User: What surface does this 77-residue minibinder cover on its target, the VOC domain of Neurospora crassa 4-hydroxyphenylpyruvate dioxygenase?

Target: GYDHVTWWVGNAKQAASYYNTVFGFKTLAYRGLETGSRYFASYVVGNADVRFVFTSPIRSQKCLPEEEPISDADRKLLQECHEHLEKHGDAVKDVAFEVDNVDGVFHKAVAAGADVVQEPTTLTDKMHGSVRTAVIRTYGDTTHTLISR

Starting binder: GRSSRGRARLVRRFYFPNDILIELYIYPESGVEFRFFFVNRKNGKEKKRLIVTVPFSTEDVDEKDLNTQIKFLELVR

Computed backbone of the complex, before any changes:
């Protein structure tokens, strides 16, 4: 079933604050400069089992010096995020679903016509355990993440 | 245009655990969107509260793309 929604927004802190104030959400987690994230800030907010992740770029890709030690992956993601903001404004990027069998659901989704964004992979953190994920695109530039915990 | 343009039509309703409801809407001119609701029971009544709308592209909706999205939502129900 539903796991969370990820929003790409101009100001993740302000977006999270709005939902906390208006809808009684609570901040559950933060990632940003203080935690080692150089290019993105993320706030996870929740109200019961409803979770939103608000993510915003900290820096414009247009303002990066040429010698900036940014990975190709981060540069591409930063560019994609800014393009999404220009096209849509503050908007939903991904709706994630928790499923029992990520690989099975992924392959059925692709057989039904979905585009592959990320094939099934296991993300392991020695402190937090393992997560199986995949990412697809069914229509437009909004994606779906499949998660098994 | 005719009076049939520009109005959203509810196509399907999906109930999920944890009081989440997703409704799939089709706009004849602007494609597909999903509306997410928290369904809550207070004072003996069930109420829907909009959490988020996930809009897709404003380009014409291909029947194949709509079918793909519907099939996907059935897989993750």
């Amino acid at each position: 079933g539903y796991d969370h929604v990820t929003w790409w927004v101009g100001n993740a802190k302000q977006a999270a604050s709005y939902y906390n104030t208006v809808f009684g959400f609570k901040t559950l987690a933060y990632r940003g400069l203080e935690t080692g994230s150089r290019y993105f800030a993320s706030y996870v907010v929740g109200n019961a089992d409803v979770r939103f992740v608000f993510t915003s770029p900290i820096r414009s890709q247009k303002c990066l010096p040429e010698e900036e030690p940014i990975s190709d992956a981060d540069r591409k993601l930063l560019q994609e995020c800014h393009e999404h903001l220009e096209k849509h404004g503050d908007a939903v990027k991904d709706v994630a679903f928790e499923v029992d069998n990520v690989d099975g659901v992924f392959h059925k989704a692709v057989a039904a016509g979905a585009d592959v964004v990320q094939e099934p992979t296991t993300l392991t953190d020695k402190m937090h355990g393992s997560v199986r994920t995949a990412v697809i695109r069914t229509y437009g530039d909004t994606t779906h993440t499949l998660i098994s915990r | 245009g005719r009076s049939s343009r520009g109005r959203a039509r509810l196509v399907r309703r999906f109930y999920f655990p944890n009081d989440i409801l997703i409704e799939l809407y089709i706009y004849p001119e602007s494609g597909v969107e999903f509306r997410f609701f928290f369904v809550n029971r207070k004072n003996g009544k069930e109420k829907k509260r909009l959490i988020v709308t996930v809009p897709f592209s404003t380009e014409d909706v291909d029947e194949k793309d709509l079918n793909t999205q519907i099939k996907f939502l059935e897989l993750v129900r």

Model: It covers a largely hydrophobic sheet face around the target's Phe97, a neighboring helix bearing Ala109, and loops that include Tyr139. The binder meets this surface mainly with its own strands and a helix. Every verdict on binding is predicted from a modeled interface, so neither structures nor outcomes are measured.

User: What happens with tyrosine in place of Phe56, on the binder's fourth strand?

Model: The substitution is computed to be neutral, so the parent sequence stays. Phenylalanine rests against the target's Tyr139 and Thr142, whereas tyrosine finds no lasting partner, and binder Ser57 also leaves target Tyr139. The contacts do not explain why this costs so little.

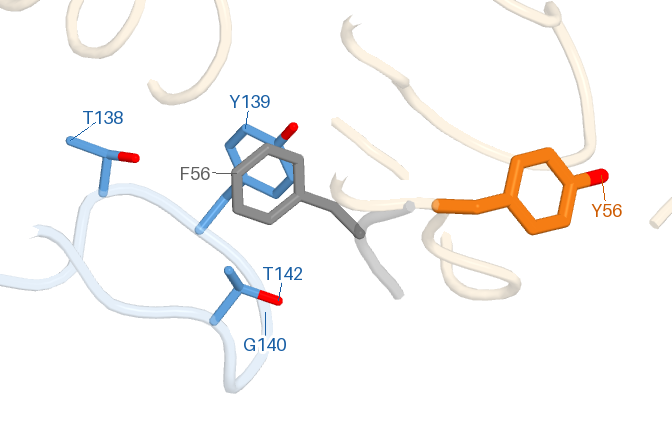
Tyrosine (orange) in place of Phe56 (gray), with target Tyr139 and Thr142 in blue. Here and below, any dashes link polar atoms that lie close in one sampled model; only those that persist from model to model count as bonds in the text.

User: And lysine in place of Asp65, in the binder's helix?

Model: This mutant is expected to be a stronger binder and becomes the parent sequence. Either side chain lies against target Tyr139, but binder Asp62 now adds a backbone hydrogen bond to that tyrosine. Replacing a negative charge with a positive one may settle the binder's acidic loop.

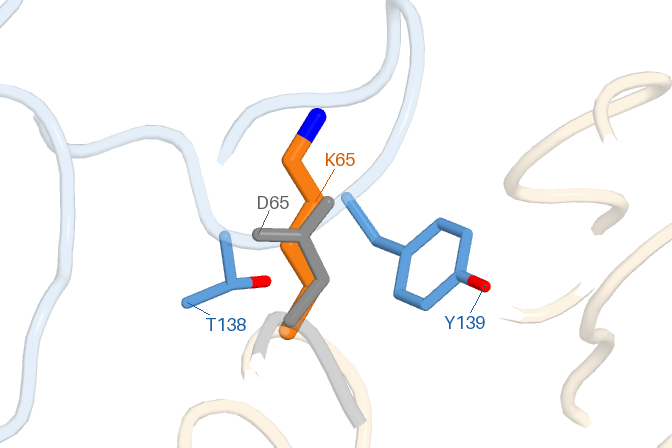
Lysine in place of Asp65, beside target Thr138 and Tyr139.

User: How about leucine in place of Phe16, on the binder's first strand?

Model: That is expected to hurt. The ring meets the target's Gly1 and Phe97, while leucine only grazes target Tyr2, probably for lack of reach. A backbone hydrogen bond between binder Val76 and target Gly1 also disappears.

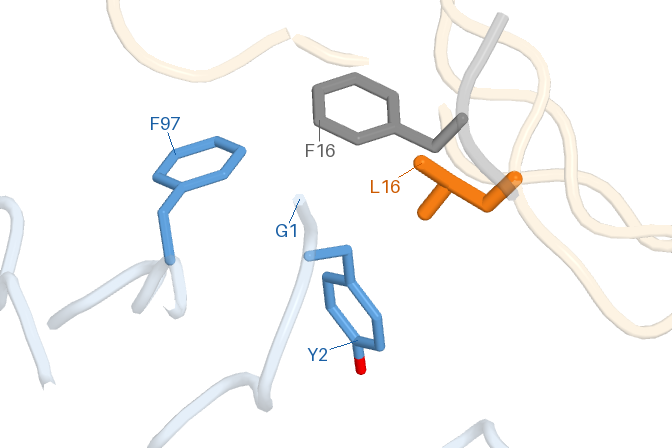
Leucine in place of Phe16, with target Gly1, Tyr2 and Phe97.

User: What does isoleucine in place of Val61 do in the binder's loop?

Model: It is expected to make little difference and is not kept. Both residues merely brush target Tyr139, so the extra carbon presumably has little to bury itself against.

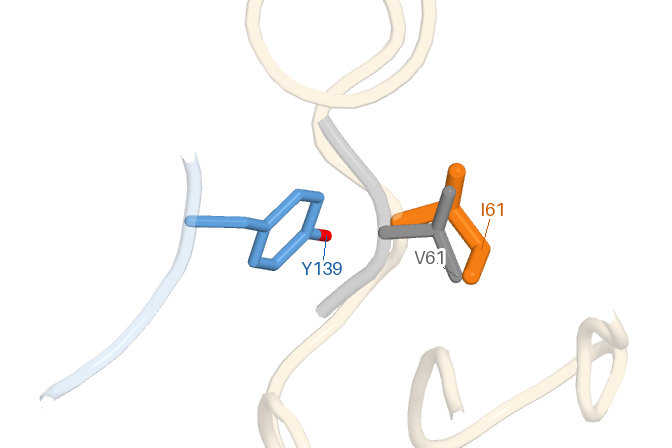
Isoleucine in place of Val61, near target Tyr139.

User: And tyrosine in place of Phe72, in the binder's helix?

Model: The substitution is computed to be unfavorable. Phenylalanine nestles among the target's Phe97, Ala109, Ile136, His144 and Leu146. Tyrosine keeps most of these, exchanging target Ala109 for Thr138. Burying a hydroxyl in this mostly nonpolar pocket may carry a cost, at least in this parent sequence.

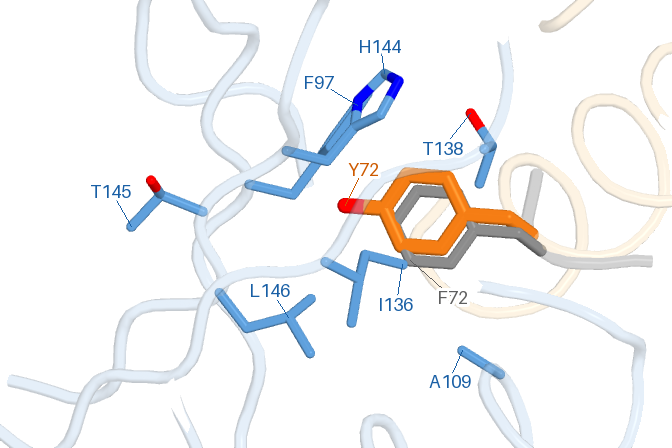
Tyrosine in place of Phe72, among target Phe97, Ala109, Ile136 and His144.

User: Further along that helix, what about valine in place of Leu75?

Model: This mutant is expected to be a weaker binder. Leucine lies across Lys108 and Ala109 of the target's helix, while valine meets only its Val105. Valine is shorter and less suited to helices, and either property could matter.

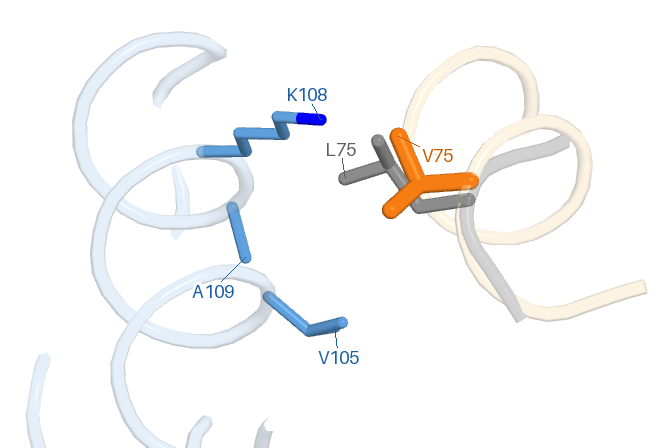
Valine in place of Leu75, facing target Val105, Lys108 and Ala109.

User: And leucine in place of Val76, the next binder residue?

Model: It is expected to hurt. Valine contacts the target's Phe97 and Val99 and forms the backbone hydrogen bond with target Gly1; leucine retains only Phe97. Contacts along the binder's strands also rearrange, suggesting that the larger side chain disturbs the overall fit.

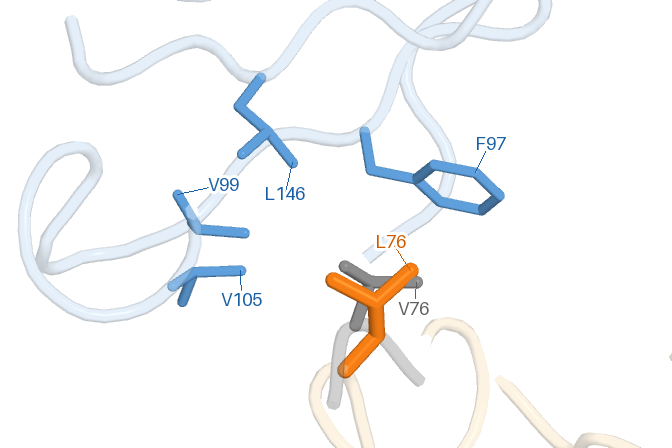
Leucine in place of Val76, with target Phe97 and Val99.

User: What follows from glutamine in place of Ser57, on the binder's fourth strand?

Model: Binding is expected to stay about level, so serine remains. Serine touches target Tyr139, whereas the longer glutamine reaches target His88 and hydrogen-bonds to it. Binder Thr58 and Asp62 take up packing against the tyrosine, apparently making an even trade.

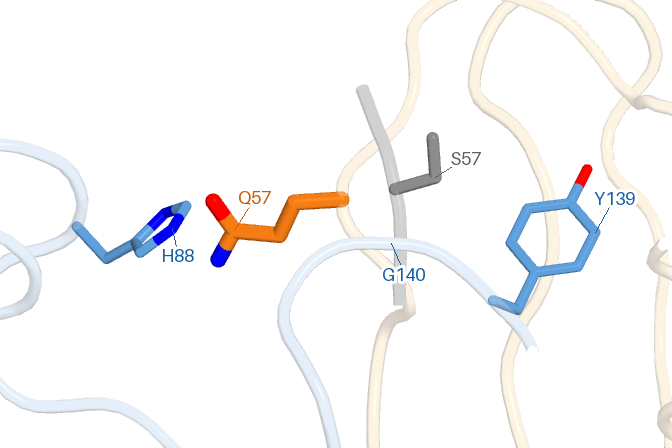
Glutamine in place of Ser57, with target His88 and Tyr139.

User: And serine in place of Gln69, in the binder's helix?

Model: That is computed to be unfavorable. Glutamine hydrogen-bonds to the target's Thr138 and His144. Serine is also polar but seems too short, scarcely reaching Thr138. Binder Thr68 also loses its packing against target Ala112.

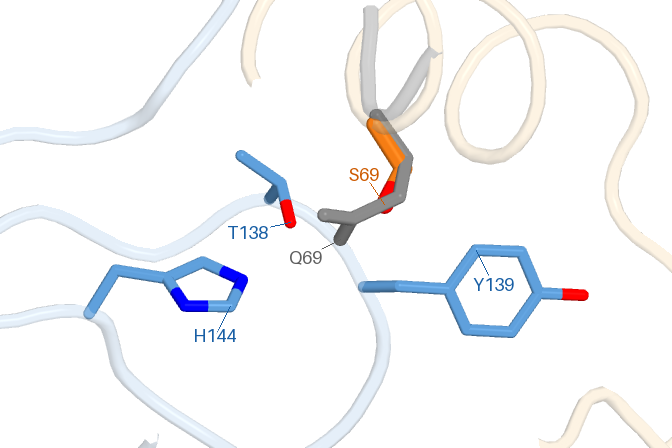
Serine in place of Gln69, near target Thr138 and His144.

User: Back on the binder's fourth strand, what about leucine in place of Phe56?

Model: Leucine is expected to help, and it joins Lys65 in the parent sequence. It touches the target's Tyr139 and Thr142 just as phenylalanine does, while binder Thr68 loses packing against target Ala112. Leucine may fit more comfortably, but the contacts alone do not explain the gain.

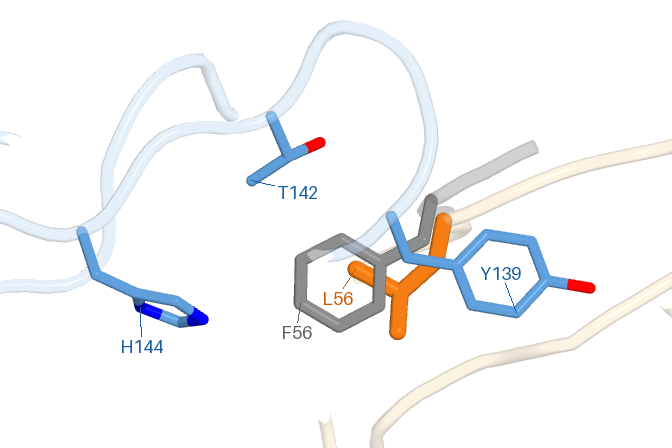
Leucine in place of Phe56, against target Tyr139 and Thr142.

User: On the same strand, how does leucine in place of Ile51 fare?

Model: It is computed to be neutral and is not carried forward. The side chain keeps target Phe52, trades target Val50 for Phe23, and its backbone hydrogen-bonds to target Tyr19. Binder Arg49 gains contacts too, while binder Val52 leaves target Phe52. New contacts need not improve predicted binding.

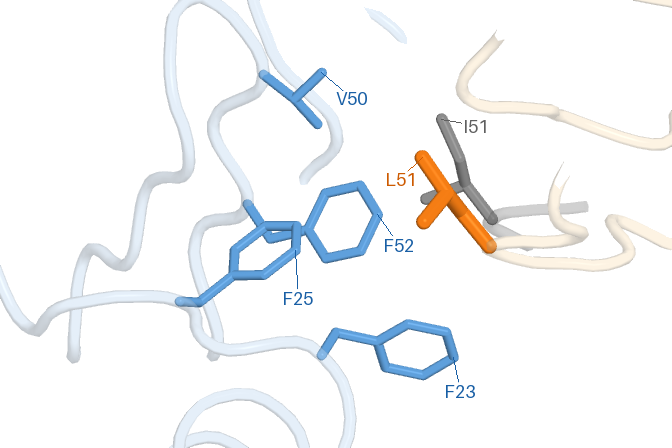
Leucine in place of Ile51, with target Phe23, Val50 and Phe52.

User: What about serine in place of Phe72, in the binder's helix?

Model: This mutant is expected to be a far weaker binder. The ring fills the pocket around the target's Phe97, Ile136 and Leu146; with serine, the binder cannot be placed reliably at all. A small polar side chain probably leaves that pocket empty.

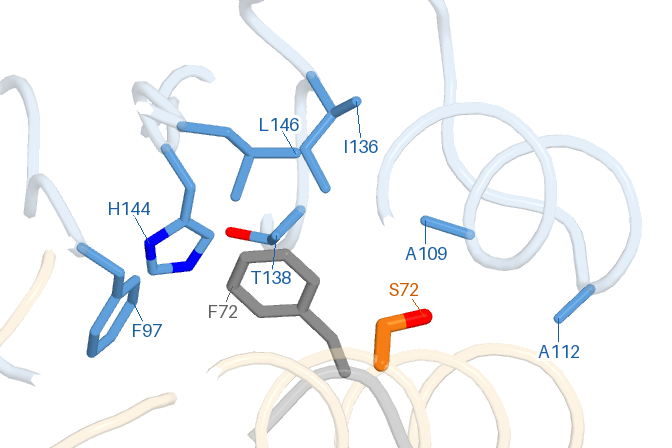
Serine in place of Phe72, with target Phe97, Ile136 and Leu146.

User: And glycine in place of Asn18, in a binder loop?

Model: Little change is expected, and the parent sequence stands. Asparagine leans on target Asp49, which glycine hardly reaches. Binder Ile20 picks up that contact, perhaps compensating.

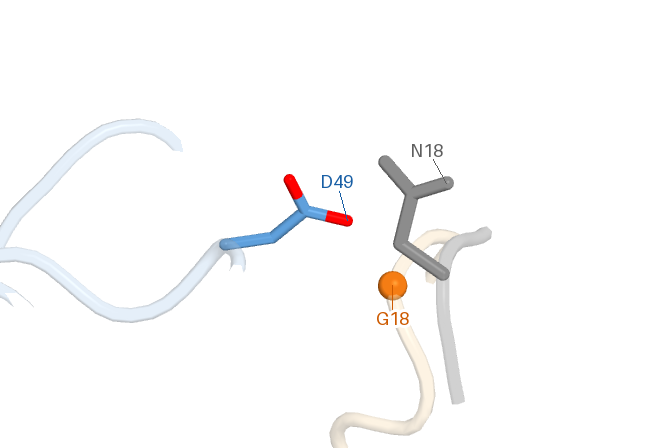
Glycine in place of Asn18, beside target Asp49.

User: What if the binder has both lysine in place of Phe34 and tyrosine in place of Thr68?

Model: The pair is computed to be highly unfavorable. Phe34, on the third strand, touches target His144. Thr68, in the helix, hydrogen-bonds to the backbone of target Ala112 and fits against target Gly113, Ala114 and Thr138. The mutant has no dependable bound arrangement. A buried charge or an oversized ring could be responsible, but their effects cannot be separated.

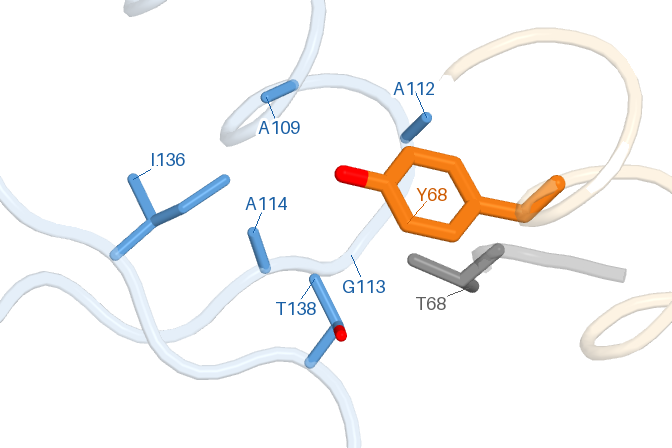
Tyrosine in place of Thr68, with target Ala112, Gly113, Ala114 and Thr138.

User: How about serine in place of Leu56, with methionine in place of Asp62 in the binder's loop?

Model: Together they are expected to hurt. Serine gives up the target's Tyr139 and Thr142 and just skims its His88, while methionine loses the backbone hydrogen bond to target Tyr139. Either loss could matter, and new packing between binder Leu50 and target phenylalanines apparently falls short of compensating.

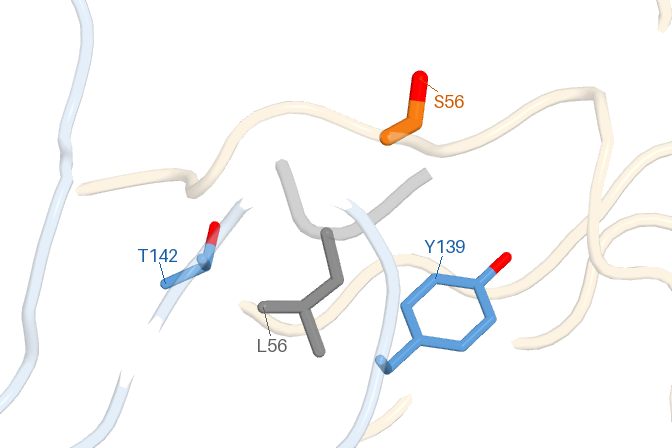
Serine in place of Leu56, near target Tyr139 and Thr142.

User: And aspartate in place of Phe36 on the binder's third strand, with leucine in place of Lys71 in its helix?

Model: A weaker binder is expected. Phenylalanine covers the target's Tyr2, Val5 and Val95; aspartate holds no stable contact, and the binder shifts. Leucine touches target Ala112 as lysine does. The charge facing a hydrophobic sheet is the likelier cause, though neither substitution is seen alone.

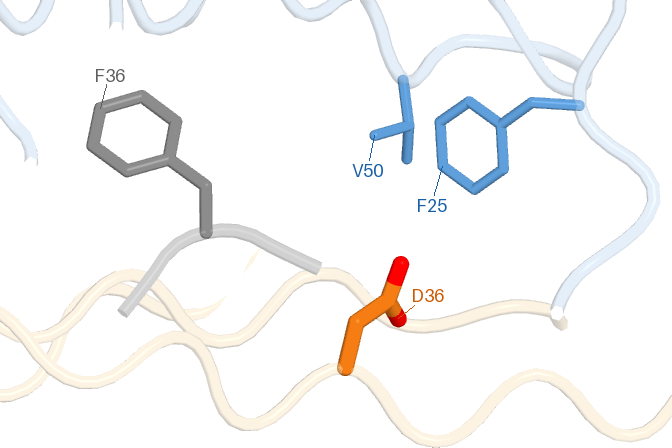
Aspartate in place of Phe36, with target Phe25 and Val50 and the old binder overlaid on the new pose.

User: What about a binder with tyrosine in place of Leu56 and tyrosine in place of Phe72?

Model: This combination is computed to be unfavorable. Binder Tyr56 leaves the target's Tyr139 and Thr142 for a faint touch on its His88. Binder Tyr72 stays in the pocket but loses target Ala109, and strand contacts reshuffle. Both substitutions may contribute.

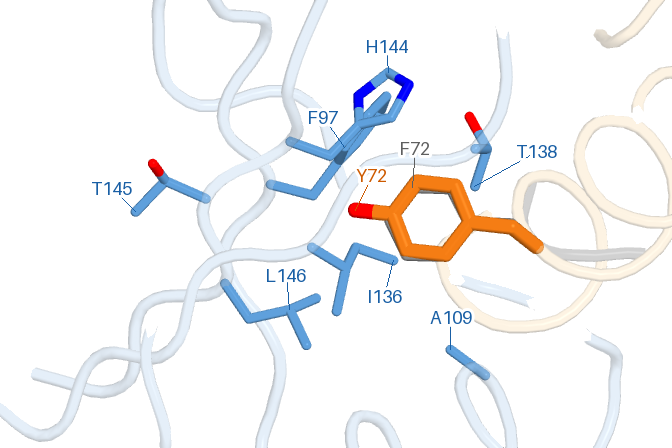
Tyrosine in place of Phe72, with target Phe97, Ala109 and Leu146.

User: And leucine in place of Phe34, with proline in place of Asp60 in the binder's loop?

Model: This mutant is expected to be a stronger binder, and both substitutions enter the parent sequence. The contacts do not account for it: leucine loses the ring's contact with target His144, binder Phe36 loses target Val5, and proline, like aspartate, only grazes target Tyr139. Proline might stiffen the loop, but neither substitution can be credited alone.

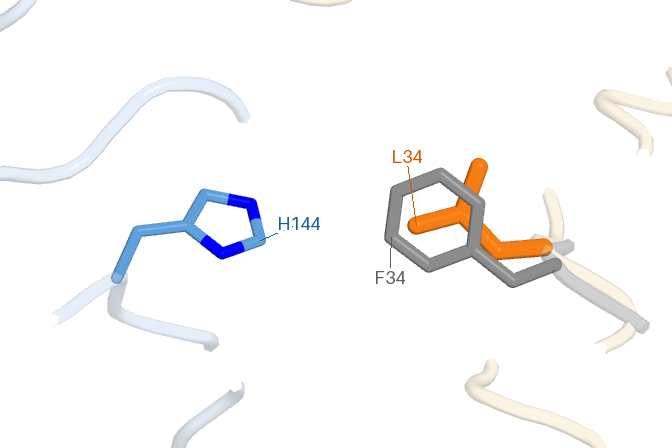
Leucine in place of Phe34, near target His144.

User: In this parent sequence, what does tyrosine in place of Phe72 do?

Model: Here it is computed to be roughly neutral, and phenylalanine stays. Tyrosine again keeps the pocket except for target Ala109, and binder Gln69 loses its hydrogen bond to target His144. The hydroxyl's cost seems to depend on the surrounding sequence, for reasons the contacts leave unclear.

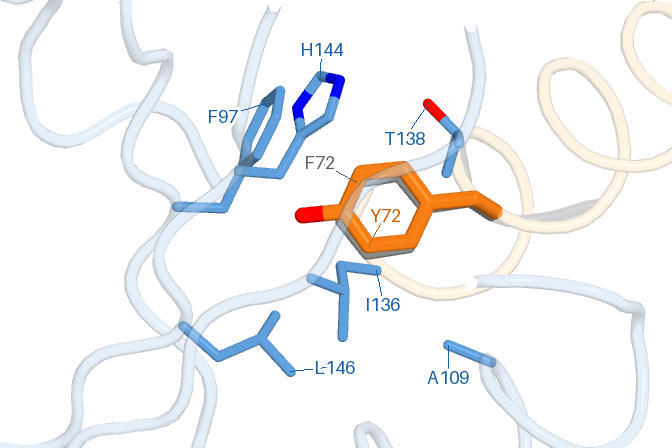
Tyrosine in place of Phe72, among target Phe97, Ala109, Thr138 and His144.

User: Which design comes out best overall?

Model: The one carrying Leu34, Leu56, Pro60 and Lys65. It is expected to be a far stronger binder than the start, and its interface is predicted with confidence.

Its sequence: GRSSRGRARLVRRFYFPNDILIELYIYPESGVELRFFFVNRKNGKEKKRLIVTVPLSTEPVDEKKLNTQIKFLELVR

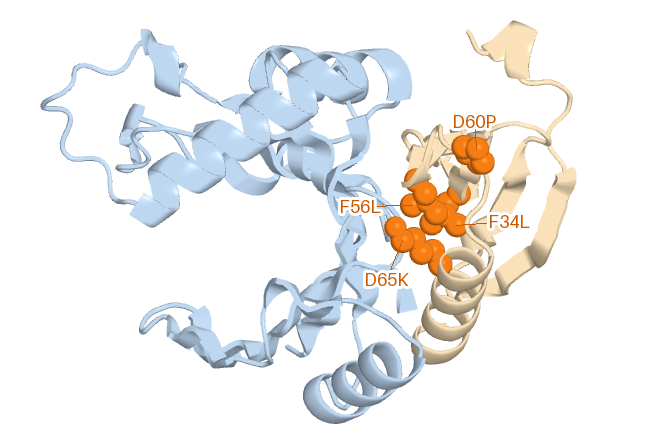
The final complex, with the target pale blue, the binder pale orange and side chains that differ from the start as orange spheres.

User: So what does this target want from a binder?

Model: The predictions favor an aromatic ring at binder position 72, in the pocket around target Phe97, with phenylalanine more dependable than tyrosine. Nearby, they prefer the binder's Phe16, Leu75 and Val76 to the other hydrophobic residues tried, so size and shape appear to matter. Binder Gln69 supplies a polar side chain long enough to reach target Thr138 and His144. Around target Tyr139, they favor the binder's Leu56 and Lys65, with a backbone hydrogen bond from its Asp62.

Paired substitutions give less direct support for the binder's hydrophobic Phe36, its compact Thr68, and Leu34 together with Pro60. Binder positions 18, 51, 57 and 61 tolerate the substitutions tried. The predictions argue against charges facing the target's hydrophobic sheet, extra bulk at binder position 76 and, most clearly, a small polar residue at position 72.